# Binder mutations at the surface of a ribonuclease P protein

The target was the ribonuclease P protein component from Ignavibacteria.

Target sequence: MKRFSFGKNERIKEKKLFEELYTSGKVSISNNKKIKAVHFLIESADVVFPKVAVAVSKKAGNAFWRNRIKRLLREAYRLNKLPVSSFCIEKKKQLFIVFSPFLLNQKDHKTIGLLDIMPGVQEILSAIIRNDEK

Starting minibinder sequence: SKEEIIESILDDTIDDDDEDAAFIFFVMLYKLIDGDEEKTKEALKKIGKKNPERAEKFKKAVKANQ

Here is the predicted structure of the unmutated complex.
């Protein structure tokens, strides 16, 4: 799975990203309150894949727990990316999305797996496709 | 419950050591309050009490996109 980051080497991309998030960004919170995301769609003439990042608050848990959540978020996206990738190609749109846990933390969710993460990711991705119909 | 969601995200915005993550959480907050000027000023004030440099950066970002 391709990973994206907001590192120093992406300064020009980072500046454009910030502008688009303020202008076009939309926030989603899954019904089970476990996943939150912010995304935007922009027109693209090229065939592009969605760009996906993850952000996990340091307050959510220790480094091992946070890295596990990041891995699970990326895996949930990878297993569910085909409909949204096809949508982006068909509609000629570039998707940027950042996933985060919302009401998940190490104290209350010592053991956490893909089944805790994937439903919220699926729900958010499906909503993006539906809400862009025209 | 929307107020609870906003406060949870605000806490993440204040306390995260990762500036890129904090910025993403601030954008989430900004969109949830629909860019309301008074609510944005209140959020920036709360951020500034604990992290003045972060609040100033975010304030500039808001003004640059108006």

Every structure and binding outcome described here came from computation, not from experiment.

## Along the first two helices

The first candidate carried F26R in binder helix 2, where Phe26 only grazed the target's Tyr22. Its affinity was estimated to be far lower than that of the starting sequence. No reliable bound arrangement emerged. So slight a contact hardly explains this, but the ring may have supported the binder's own fold.

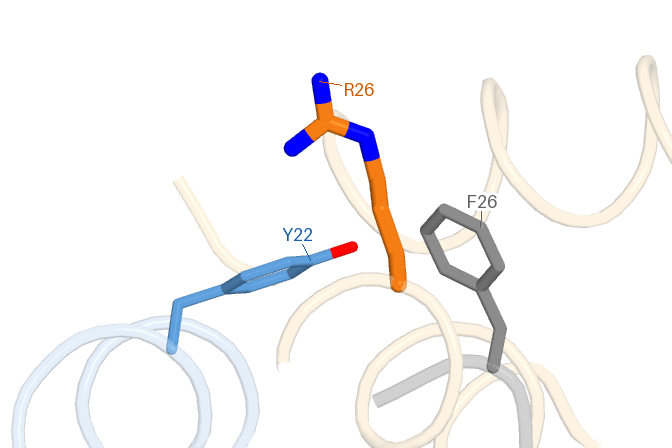
F26R beside target Tyr22, with the old side chain in gray, the new one in orange and target residues in blue. In every panel, a dashed line is a polar contact in that particular model; some don't hold up in repeat predictions, and the text doesn't count them.

In helix 1, I5A shortened an isoleucine that lay against target Ile29 and Phe102. The mutation was predicted to be neutral for binding and was not kept. Alanine still reached Phe102, suggesting that the Ile29 contact was dispensable.

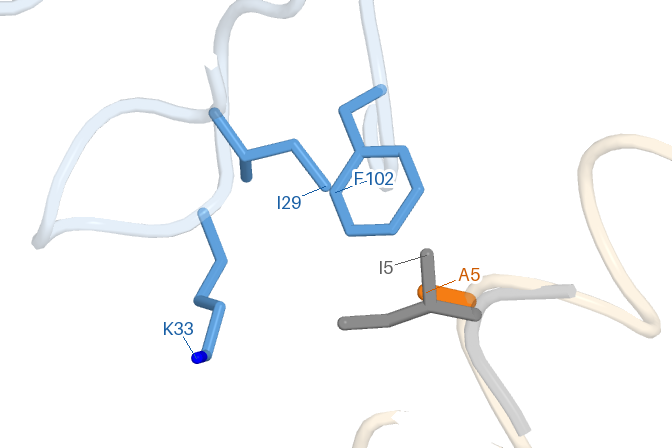
I5A with target Ile29, Lys33 and Phe102.

K31L replaced a helix 2 lysine that hydrogen-bonded to the backbone of target Tyr22 and rested on Gly25 and Val27. It left the binder's modelled hold far looser. The candidate could not be placed with confidence, perhaps because a leucine side chain cannot donate that hydrogen bond.

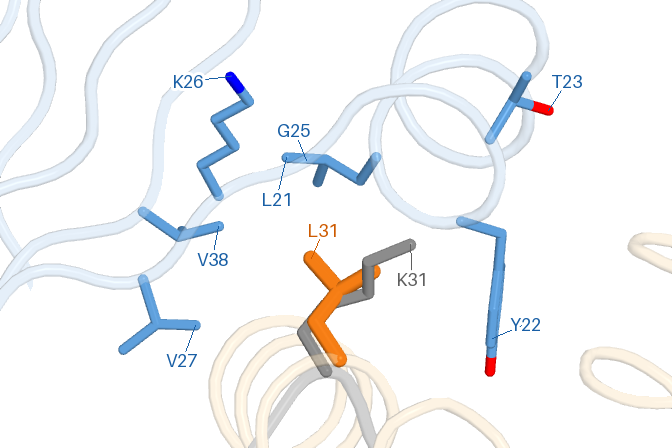
K31L with target Tyr22, Gly25 and Val27.

## Around target Tyr22, Lys59 and Val27

A61V enlarged a helix 4 alanine that touched target Tyr22. In the predictions it appeared to boost binding, and this candidate became the parent sequence for the next mutations. Valine still met Tyr22, while binder Tyr30 and Asn65 gained hydrogen bonds to target Tyr22 and Thr23, respectively. The extra bulk may have seated the helices better, although some packing was lost elsewhere.

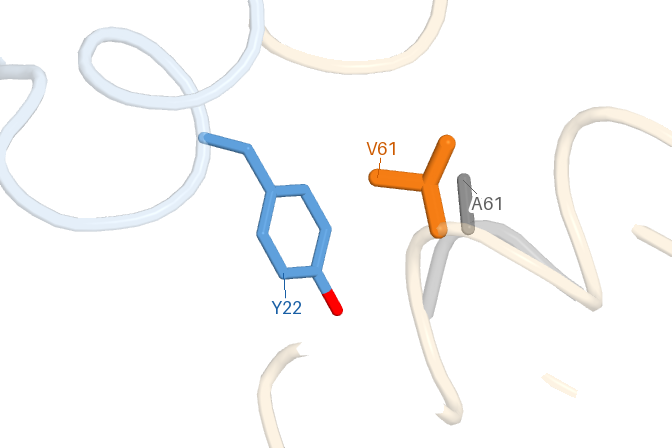
A61V beside target Tyr22.

D15K reversed the charge of a helix 1 aspartate that formed a salt bridge with target Lys59. The candidate showed reduced predicted binding. The new lysine only brushed Lys59, and although binder Asp11 took over the bridge, a positive charge beside this basic loop was probably unfavorable.

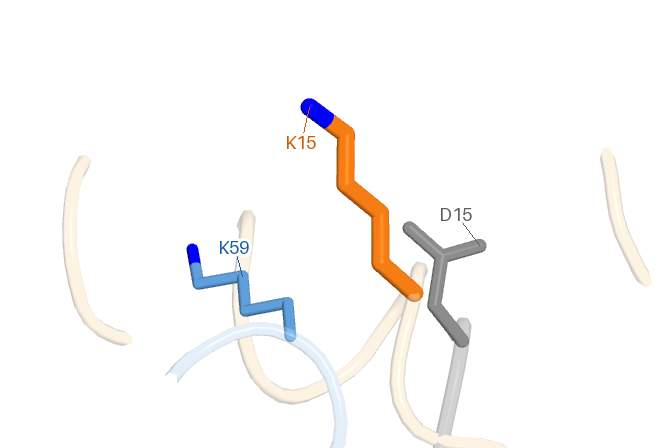
D15K beside target Lys59.

L32F put a ring in place of a helix 2 leucine that contacted target Val27. Affinity was estimated to be close to that of the parent sequence, which was retained. Phenylalanine lay against target Ile29 instead, apparently trading one hydrophobic contact for another.

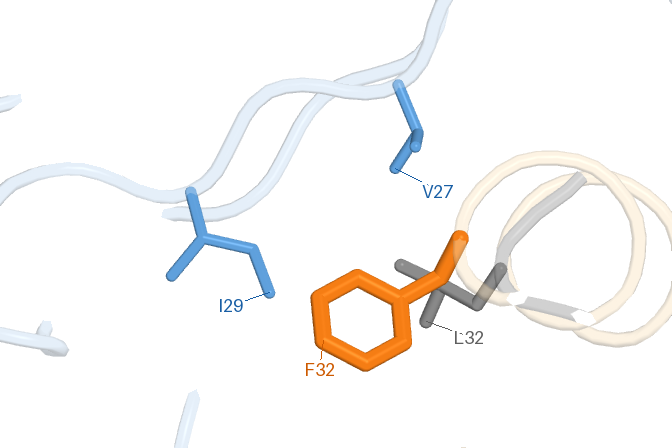
L32F with target Val27 and Ile29.

## Between target Ser57 and Lys36

D12G removed a helix 1 side chain that touched and hydrogen-bonded to target Ser57. The change was computed to be neutral for binding and was set aside. Glycine scarcely reached Ser57, and the binder shifted. Its Asp15 and Asp16 lost links to target Lys59 and Lys58, while its Glu4 met target Phe102 and its Ser8 hydrogen-bonded to target Lys36. These gains and losses may have cancelled.

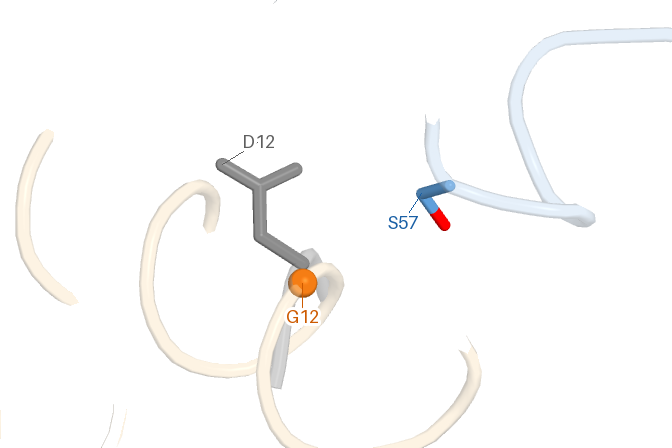
D12G beside target Ser57.

D12T exchanged the same Ser57-bound aspartate for threonine. It left the predicted hold on the target tighter, and joined A61V in the parent sequence. The binder shifted with much the same gains and losses as for glycine, but Thr12 added its own hydrogen bond to target Lys36. That bond plausibly made the difference, since a shift alone had brought no computed benefit.

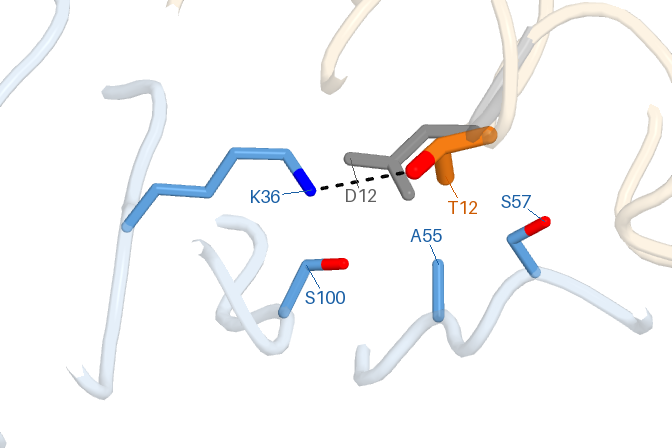
D12T with target Lys36, Ala55, Ser57 and Ser100.

## Side chains facing target Phe18 and Phe102

F23I altered a helix 2 phenylalanine that nestled against target Leu17 and Phe18. In the model it appeared to compromise binding severely. Isoleucine kept only Phe18, and binder Ile9 lost contact with target Val27 and Lys36. The shorter, branched side chain probably could not span the patch that the ring had covered.

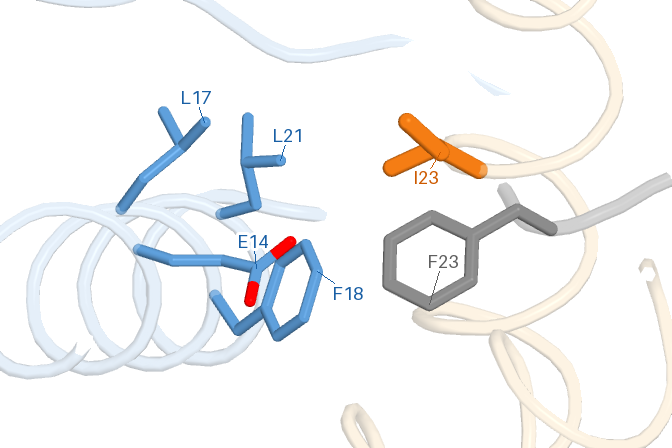
F23I with target Glu14, Leu17, Phe18 and Leu21.

S8Y replaced the helix 1 serine that hydrogen-bonded to target Lys36 and touched Phe102. This candidate showed sharply reduced computed binding. It yielded no dependable complex, so the cause was uncertain, but tyrosine may have been too large for the space.

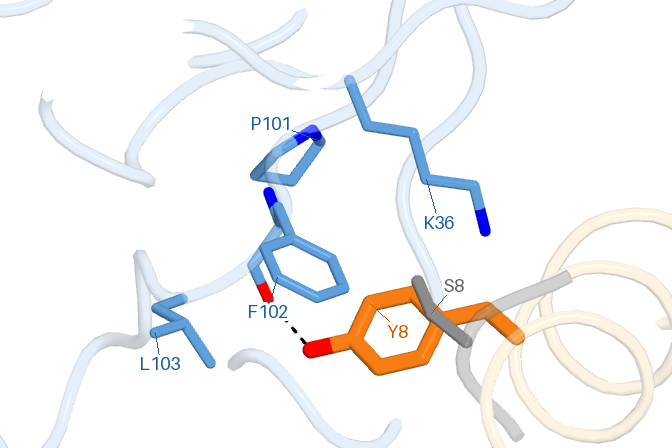
S8Y with target Lys36, Pro101 and Phe102.

F23L put leucine in place of the ring that met target Leu17 and Phe18. Affinity was estimated to be far below that of the parent sequence. Leucine made no lasting target contact, although neighboring binder Ile24 gained some. Together with isoleucine, this suggested that position 23 needed the size and flat shape of a ring as well as hydrophobicity.

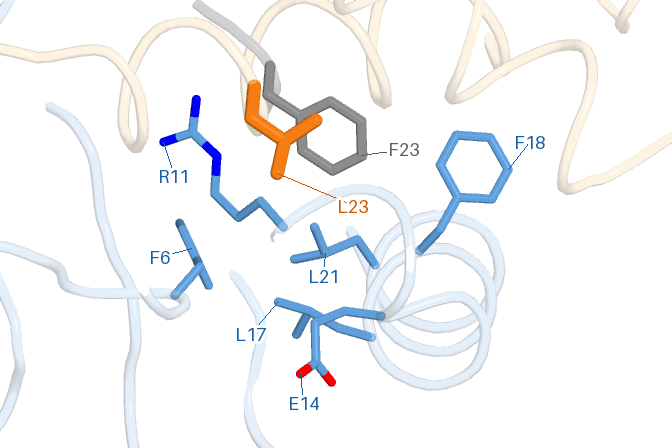
F23L with target Leu17, Phe18 and Leu21.

## The first binder loop and the helical contacts

D16T changed a loop aspartate that lay on target Ala55 and formed a salt bridge with Lys70. The mutation was a predicted improvement for binding and entered the parent sequence. Threonine only skimmed target Ala55 and Val56, but binder Asp17 now paired with Lys70, and binder Met28 reached target Leu21. The benefit was probably indirect, with the loop settling differently while a neighbor supplied the charge.

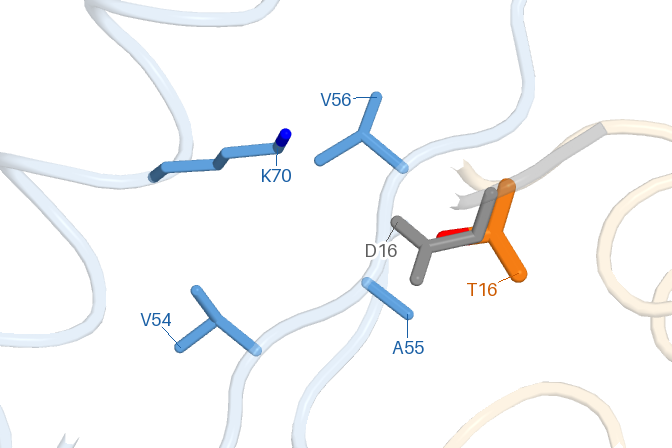
D16T with target Ala55, Val56 and Lys70.

In helix 4, N65F replaced an asparagine resting against target Phe18. It left the modelled grip much looser. Phenylalanine still touched Phe18, and binder Val27 gained contact with target Tyr22, so the contacts did not explain the result.

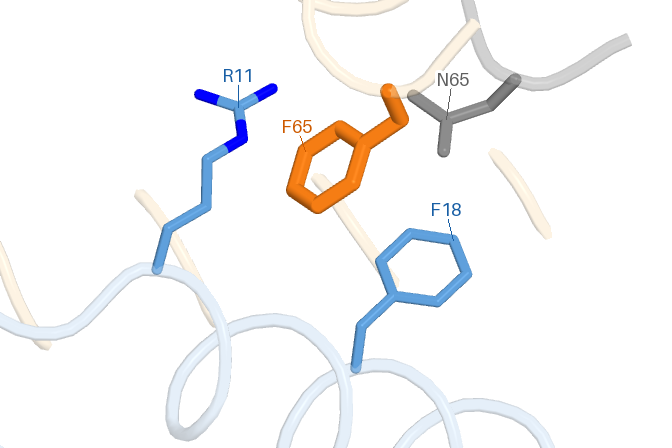
N65F with target Arg11 and Phe18.

T12D restored the original aspartate where threonine hydrogen-bonded to target Lys36 and touched Ala55. The calculations indicated that it compromised binding, so threonine stayed. Aspartate formed a salt bridge with Lys36 and a hydrogen bond to target Ser57, but the binder shifted, separating its Ser8 from Lys36 and its Glu4 from target Phe102. Aspartate seemed to favor a poorer overall placement despite its attractive local contacts.

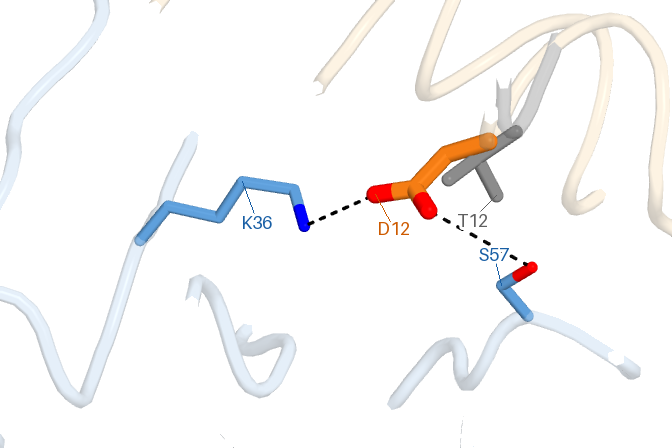
T12D with target Lys36 and Ser57.

## Near the two ends of helix 2

D20I made a hydrophobic substitution early in helix 2, where aspartate contacted target Phe6. The candidate showed essentially unchanged predicted binding and was not carried forward. Isoleucine touched both Phe4 and Phe6 of the target, but extra packing on this terminal loop apparently counted for little.

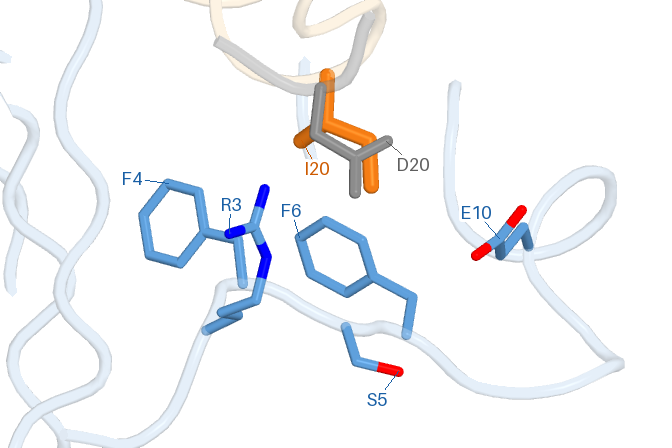
D20I with target Phe4 and Phe6.

G35E added a side chain in the loop after helix 2, where glycine made only glancing contact with target Tyr22. Affinity was estimated to be far lower than that of the parent sequence. Glutamate found no stable partner on the target, and distant binder residues Ile9, Asp11 and Thr12 lost contacts. Glycine may have allowed a turn that kept the helices aligned.

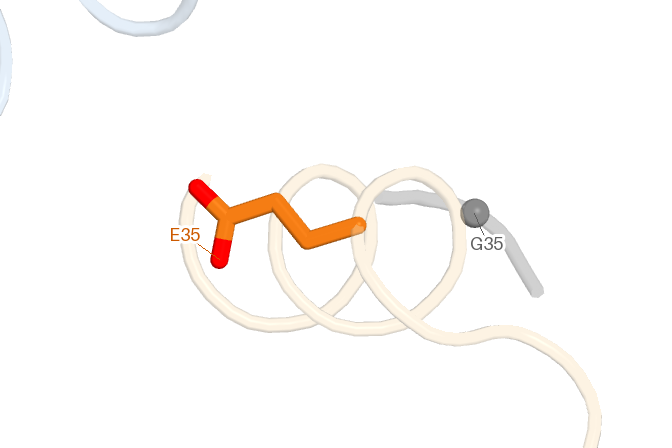
G35E in its binder loop, with no target residue close enough to be drawn.

## The whole interface

The best design combined D12T, D16T and A61V. It was predicted to bind far better than the starting sequence, with a confidently modelled interface.

Final sequence: SKEEIIESILDTTIDTDDEDAAFIFFVMLYKLIDGDEEKTKEALKKIGKKNPERAEKFKKVVKANQ

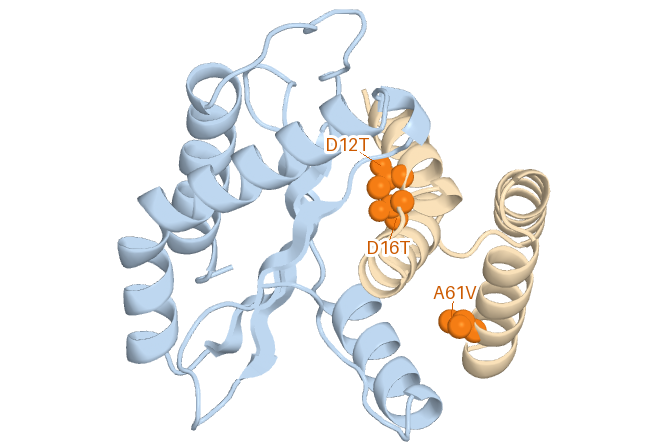
The whole final complex, with the target in pale blue, the binder in pale orange and the side chains that differ from the start as orange spheres.

The predictions favored a hydrophobic face on helix 2. Binder Phe23 covered target Leu17, Phe18 and Leu21, and neither aliphatic replacement could stand in for it. Binder Ile24, Phe25 and Met28 lay on the target's strands around Val38, though they were never varied. Beside this face, the preference was for lysine at binder position 31, bonding to the target backbone, and valine at 61, which ended up against target Phe18.

On helix 1, the models favored small hydroxyl-bearing residues at positions 8 and 12, both hydrogen-bonded to target Lys36. They also preferred threonine at loop position 16, with nearby binder Asp11, Asp15 and Asp17 facing the target's basic patch of Lys58, Lys59 and Lys70.

Binder positions 5, 20 and 32 tolerated the substitutions tried. The predictions argued against a bulky ring at 8 or 65, a positive charge at 15 or 26, aspartate at 12, leucine at 31, and glutamate in place of the loop glycine at 35.